# Shaping a minibinder against a bacterial flavodoxin-like protein

The target is a bacterial flavodoxin-like domain-containing protein. Its site spans helices and loops, and combines an aromatic patch, a loop bearing methionine and leucine, and a helix with several basic side chains.

Target sequence: MDKKILVVYGSKKGSTAEIAEKIGDTLRRKGSSVDVMDAGTVHDLTPYEKIIIGSSVYMGLWHKNVTRFMKKNIESLEKLPVWLFISGPTGPGNPIEQLDGRLYLDSLRPVIEKIHARNITCFGGKMDPKMLSPFEKWVMKRVDAPEGDFRNWKDIKIWAESICGES

Starting minibinder, 82 residues: SVEAMAERMADHVLRRARENAARITDPEQRRIAEQMVADVAEIFAKLPKMTDDERKLLLRKAPLFEDFIEHLRRVAEASQRN

Modelled complex:
Amino acid sequence: MDKKILVVYGSKKGSTAEIAEKIGDTLRRKGSSVDVMDAGTVHDLTPYEKIIIGSSVYMGLWHKNVTRFMKKNIESLEKLPVWLFISGPTGPGNPIEQLDGRLYLDSLRPVIEKIHARNITCFGGKMDPKMLSPFEKWVMKRVDAPEGDFRNWKDIKIWAESICGES
Amino acid sequence: SVEAMAERMADHVLRRARENAARITDPEQRRIAEQMVADVAEIFAKLPKMTDDERKLLLRKAPLFEDFIEHLRRVAEASQRN
């Protein structure tokens, strides 16, 4: 039987979960069997031949369920083809450039390097003021953070399609 | 230690923010300020479970937290003039 692809994600406000679902839908349309799962619910990697791991980034930090998942499963992940994405920047232009190319903190470097990810990328995030706490609203106003949805769905689809072409 | 420094910053920020929020006379402005202080307290309540890298990131935000204290001071002063 064909092995499955896993898209595992950690999402604080749902934006990254929606990206993960779009990736899953894209892979399914290309003929793959795909599970899209919250990182906190994944217990067994044996059904999967490819792993895609996505995390929200908030104040420079990856979602803790994602970092916990990677550390817990590091021995399995280093033996599997793995792709990584983050989502967070809310501004015009290239999200990787908005982060000055810094996609993870030095504390995660040993984990990321051991996984040998085929690619790590960054997508834009979504900033909806209705979902922000009063303090978060104050912070966003103070730094003139733009509101809106900065997720480039075409780029997300293209990235997902590139995964289908690799083994 | 990084943990001790982060705890001292958190205590300083919450004490000053609570003092300034308590001085706000307008009930709606005070309610919003108190919620903002509660949001910050929730962040700092996670300090014991953070890594030192996470604590260092919080410490780098000390200027933001000082600006927050000052923001609440200005709201309190404006509310007392009316």

The binder meets this site with its second and third helices. All structures and binding effects here are computed rather than measured. Each step is compared with the baseline, the best design up to that point.

## The aromatic patch and the neighbouring loop

The first step, p.Phe68Asn in binder helix 3, is predicted to impair binding severely. Binder Phe68 rests against target Phe135 and Trp138, whereas the asparagine variant cannot be placed on the target with confidence. A small polar amide is probably a poor substitute for a ring against these aromatic side chains. The starting design remains the baseline.

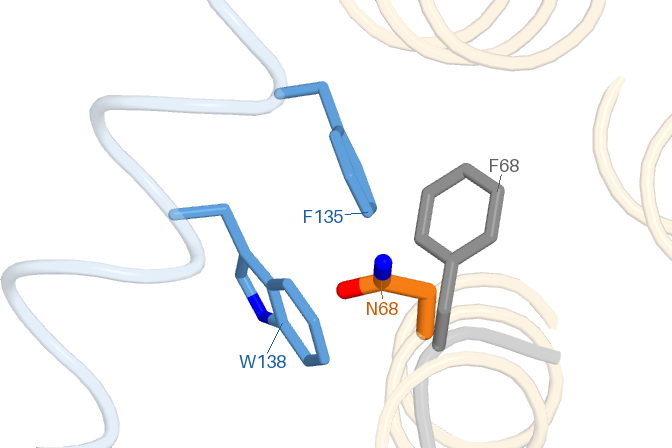
Binder p.Phe68Asn near target Phe135 and Trp138, with the variant laid onto the earlier pose, the old side chain gray, the new one orange and target residues blue. In every panel, a dashed line is a polar contact in that particular model; only those that persist from model to model count as bonds in the text.

With p.Gln35Glu in helix 2, predicted binding is essentially unchanged. Glutamine and glutamate have similar shapes, and both lie against target Pro134, so this contact seems indifferent to the added charge. The binder keeps Gln35.

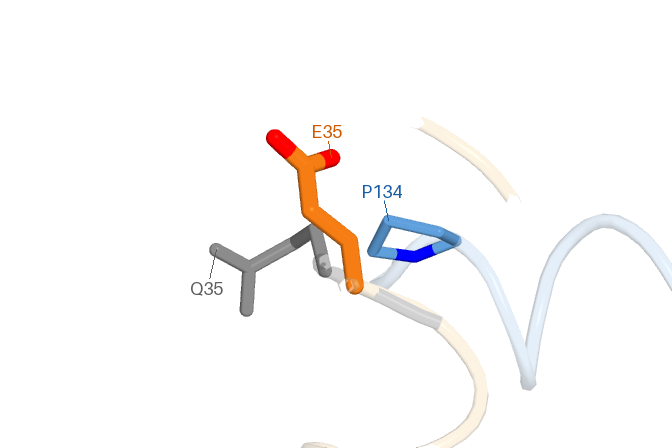
Binder p.Gln35Glu beside target Pro134.

The mutation p.Leu57Val in helix 3 gives a far better predicted binder. Valine touches target Leu61 and Leu105, just as leucine does, but new contacts appear nearby: binder Thr51 packs against target Ser107 and hydrogen-bonds to it, and binder Asp53 reaches target Leu105. The shorter side chain may let this end of the helix settle more snugly. The Val57 design becomes the baseline.

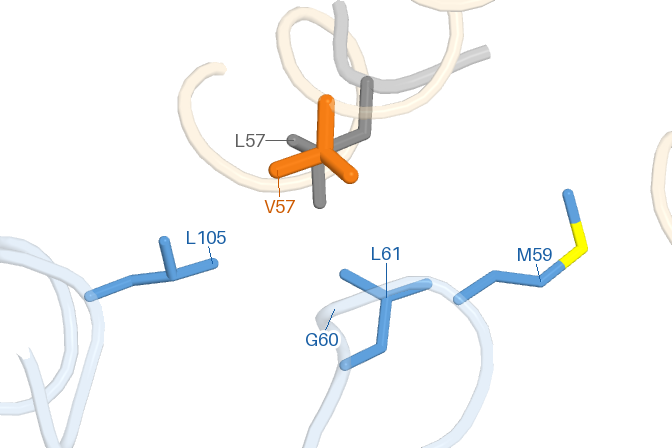
Binder p.Leu57Val with target Met59, Gly60, Leu61 and Leu105.

Together, p.Leu58Phe and p.Phe65Asp in helix 3 sharply reduce predicted binding. In the baseline, binder Leu58 has no consistent target partner, while Phe65 touches target Phe135. The variant yields no reliable pose. Replacing a ring with a carboxylate beside a hydrophobic patch is a plausible cause, although the extra bulk at position 58 could also contribute. Neither mutation is kept.

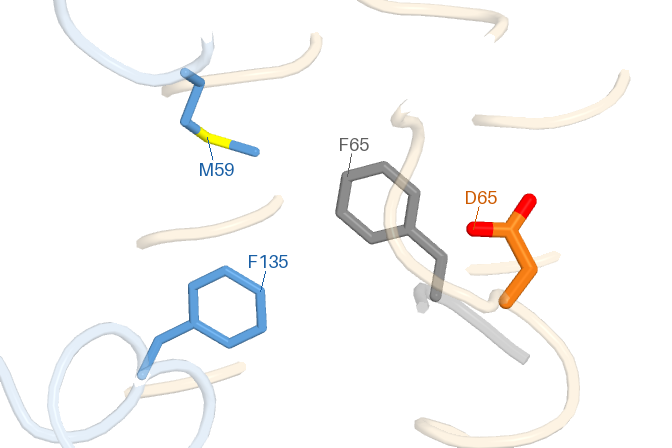
Binder p.Phe65Asp near target Met59 and Phe135, with the variant laid onto the earlier pose.

## The basic helix and the binder surface facing the site

The pair p.Lys46Asp and p.Lys49Asp in helix 2 is predicted to improve binding. Binder Lys46 makes no lasting contact, and Lys49 sits near target Arg68, another positive charge. After the change, Asp46 forms a salt bridge with target Lys64, and Asp49 forms one with Arg68. Binder Val57 also gains contact with target Gly60. Trading repulsion for attraction likely explains the gain, though the share of each mutation is unknown. Both enter the baseline.

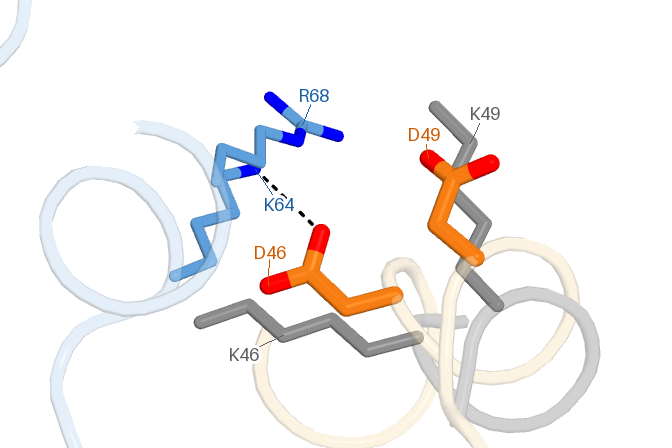
Binder p.Lys46Asp and p.Lys49Asp with target Lys64 and Arg68.

A variant carrying p.Met36Tyr, also in helix 2, is far inferior by the score. Methionine lies across target Pro134, Phe135 and Trp138, while tyrosine retains Pro134 and Trp138 but loses Phe135. A flexible chain can presumably follow this uneven surface in a way that a rigid ring cannot. Met36 stays.

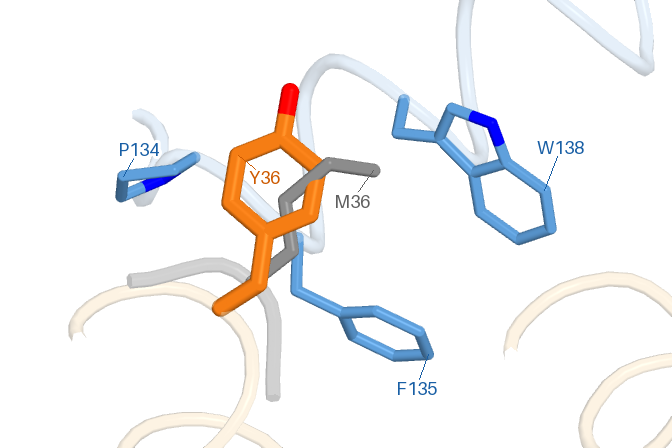
Binder p.Met36Tyr with target Pro134, Phe135 and Trp138.

## The margins of the interface

Predicted binding is improved by p.Arg60Gly in helix 3. Neither arginine nor glycine holds a steady contact with the target, so the contacts do not explain the result. Glycine usually destabilizes helices, which makes this a poor basis for a general rule. Gly60 joins the baseline.

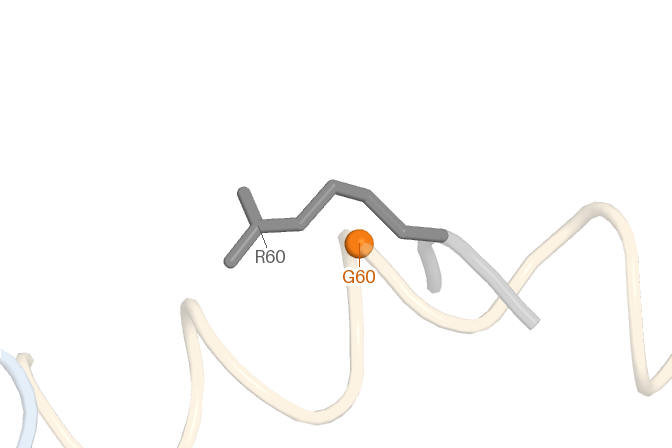
Binder p.Arg60Gly, with no target residue close enough to be drawn.

The step p.Arg31Ala in helix 2 leaves predicted binding about the same. Neither side chain engages the target consistently. Elsewhere, binder Leu64 picks up a contact with target Val139, without evident benefit, and the mutation is not carried forward.

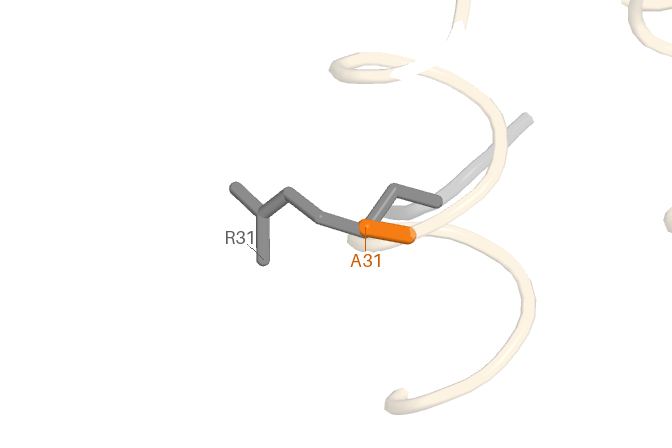
Binder p.Arg31Ala, with no target residue near enough to show.

## Between the start of helix 3 and the aromatic patch

Near the start of helix 3, p.Glu54Val produces a much poorer predicted binder. Glutamate packs against target Leu61 and Ser107 and hydrogen-bonds to target Thr67, whereas valine keeps only Leu61. Binder Thr51 and Asp53 gain contacts with target Ser107 and Leu105, respectively, but binder Ile43, Val57 and Leu58 part from target Tyr58, Gly60 and Leu61. The long polar side chain may help position the binder as well as make its own contacts. Glu54 is retained.

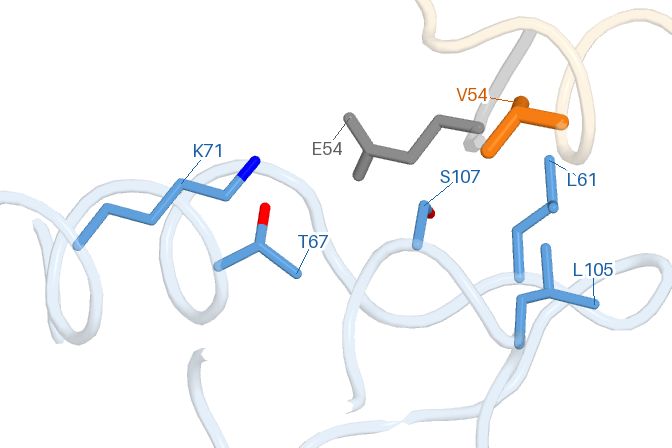
Binder p.Glu54Val among target Leu61, Thr67, Lys71, Leu105 and Ser107.

In helix 2, p.Ile32His makes no appreciable difference to predicted binding. Isoleucine only grazes target Pro134, and histidine lies against it more fully. Extra contact at this edge of the patch appears to be worth little, and the baseline keeps Ile32.

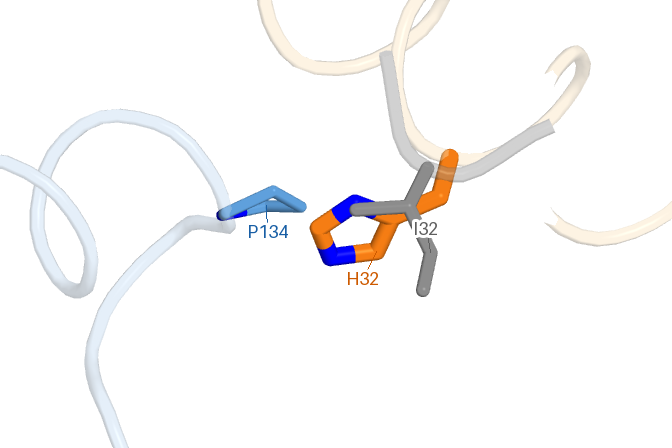
Binder p.Ile32His beside target Pro134.

Combining p.Met36Gly in helix 2 with p.Asp67Phe in helix 3 is predicted to impair binding. With no side chain, Gly36 merely brushes target Pro134 and Phe135 and no longer reaches Trp138. Binder Phe67 preserves the aspartate's packing against target Trp138 and Arg142 but cannot form its salt bridge to Arg142. Binder Leu64 also loses that arginine, while binder Ile32 and Phe65 gain target Pro134 and Phe135, respectively. Lost packing, lost charge pairing or both could be responsible. The pair is dropped.

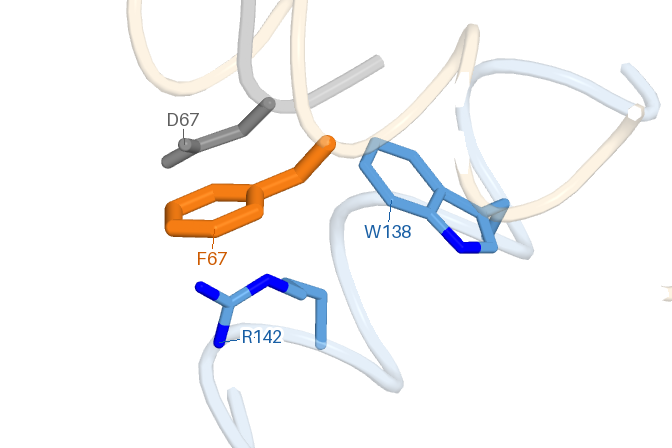
Binder p.Asp67Phe with target Trp138 and Arg142.

With p.Glu54Leu, predicted binding is greatly reduced. Leucine maintains the packing against target Leu61 and Ser107 but has no polar group to offer target Thr67. Binder Ile43 loses target Tyr58 and binder Leu64 loses target Arg142, although binder Phe65 gains target Phe135. Since position 54 keeps its packing partners, the result suggests that hydrophobic contact alone is not enough there. The baseline stands.

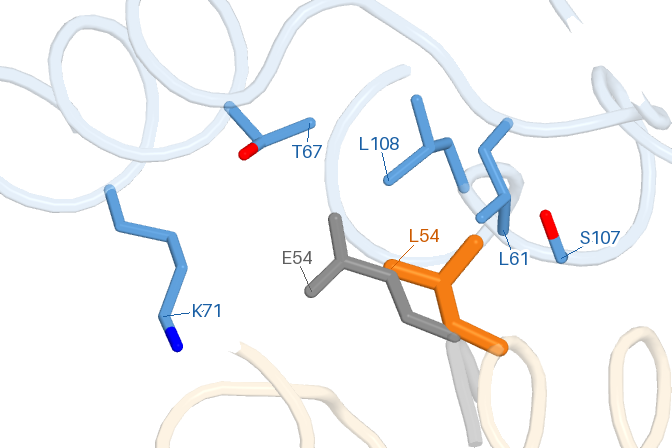
Binder p.Glu54Leu among target Leu61, Thr67, Lys71, Ser107 and Leu108.

The double mutant p.Met36Val and p.Leu58Glu is markedly inferior by the score. Val36 touches target Pro134 and Phe135 but falls short of Trp138. Binder Leu58, which in this baseline rests on target Leu61, gives way to a glutamate that hardly reaches it. Binder Thr51 and Asp53 gain target Ser107 and Leu105, but binder Ile43 leaves target Tyr58, and binder Leu64 and Phe65 leave target Met59. Both mutations thin the hydrophobic contact, so either could account for the loss, and neither is kept.

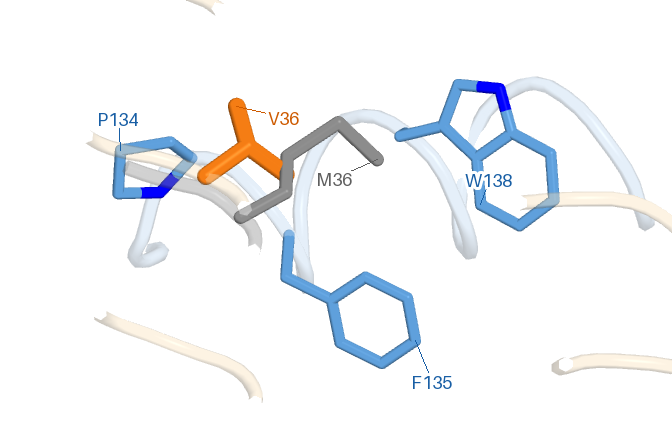
Binder p.Met36Val with target Pro134, Phe135 and Trp138.

The step p.Phe68Asp yields a far poorer predicted binder. The ring that lies against target Phe135 and Trp138 is gone, and no dependable pose emerges. Neutral asparagine and charged aspartate fare alike here, which points to loss of the large hydrophobic side chain more than to charge. The binder keeps Phe68.

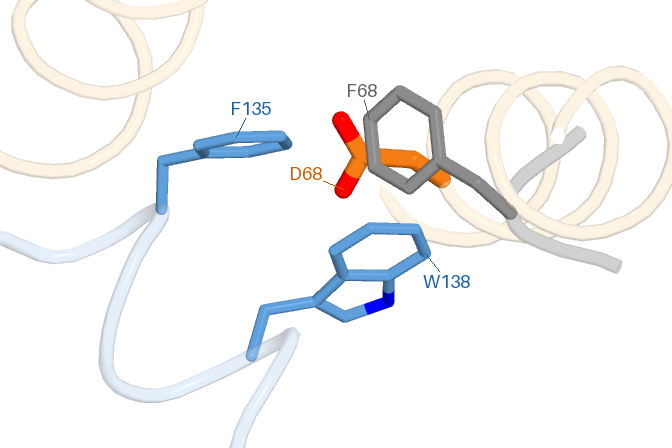
Binder p.Phe68Asp near target Phe135 and Trp138, with the variant laid onto the earlier pose.

## Around target Ser107

The mutation p.Glu54Ser is predicted to impair binding. Serine hydrogen-bonds to the backbone of target Ser107, but gives up the glutamate's bond to target Thr67 and its packing against Leu61 and Ser107. It seems too short to serve the same partners, and it is not adopted.

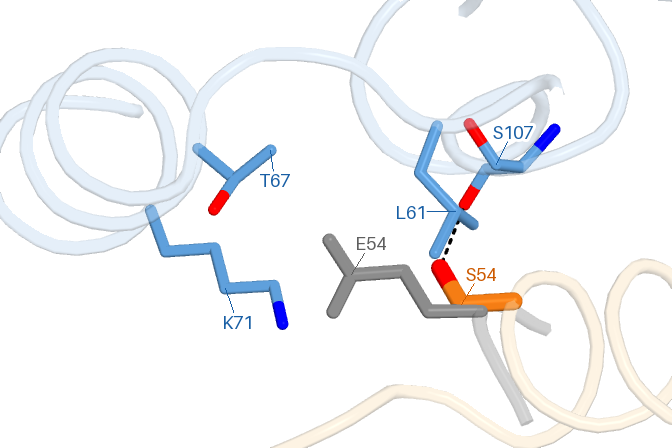
Binder p.Glu54Ser among target Leu61, Thr67, Lys71 and Ser107.

With p.Glu54Pro, predicted binding is also reduced, and the baseline is unchanged. Proline has no stable target contact. Binder Ile43, Asp53 and Val57 lose target Tyr58, Ser107 and Gly60, respectively, while binder Ile32, Asp46 and Asp49 add packing against target Pro134, Lys64 and Arg68. Every replacement tried for Glu54 loses the hydrogen bond to target Thr67, a likely common cause. The contacts do not clearly explain why proline and serine cost less than valine and leucine.

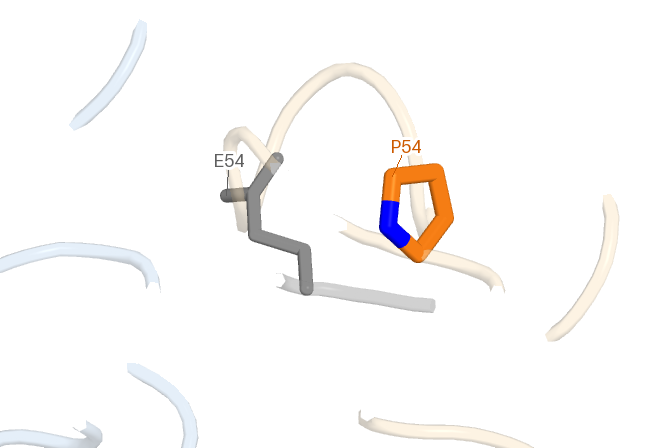
Binder p.Glu54Pro, with the old binder laid onto the new pose and no target residue close enough to be drawn.

Pairing p.Asp49Glu in helix 2 with p.Asp53Glu in helix 3 leaves predicted binding roughly level. Glu49 keeps the salt bridge to target Arg68 and also packs against it, while Glu53 retains target Ser107 and extends to Pro110. The longer side chains carry the same charge, and together they seem to be tolerated without adding anything. Both aspartates stay.

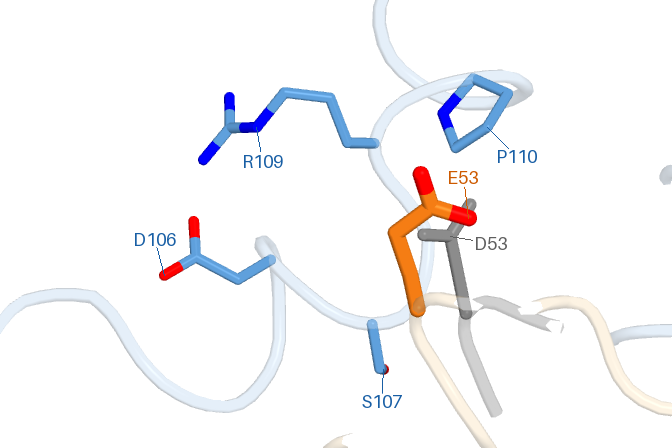
Binder p.Asp53Glu with target Asp106, Ser107, Arg109 and Pro110.

## The whole interface

The best design carries p.Lys46Asp, p.Lys49Asp, p.Leu57Val and p.Arg60Gly. It is a far better predicted binder than the start, and its interface is modelled with confidence.

Final sequence: SVEAMAERMADHVLRRARENAARITDPEQRRIAEQMVADVAEIFADLPDMTDDERKVLLGKAPLFEDFIEHLRRVAEASQRN

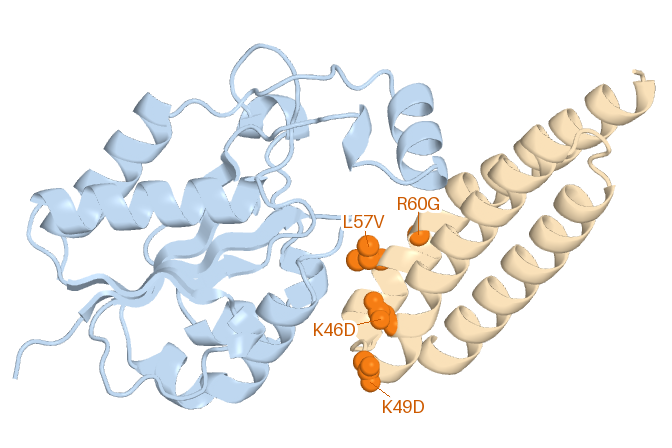
The final complex, with the target pale blue, the binder pale orange and the side chains that differ from the start as orange spheres.

At the target's aromatic patch, the predictions favor substantial hydrophobic side chains that span Phe135 and Trp138: phenylalanine at binder position 68 and flexible methionine at 36. Around them, binder Asp39 hydrogen-bonds to target Ser133 and the backbone of Phe135, and binder Asp67 pairs with target Arg142, though no step isolates either aspartate.

Near target Leu61, the predictions favor compact valine over leucine at binder position 57, and at 54 a glutamate that both packs and reaches target Thr67. Opposite target Lys64 and Arg68, they favor acidic residues at binder positions 46 and 49, taken as a pair. Glycine at 60 is also preferred to arginine, for reasons the contacts leave open.

The predictions argue against small polar residues at binder position 68, tyrosine at 36, the lysine pair facing the basic helix, and replacements at 54 that give up the bond to target Thr67. With less certainty, since these mutations come in pairs, they also discourage shrinking binder Met36, removing the charge of Asp67, or placing acids at the hydrophobic positions 58 and 65.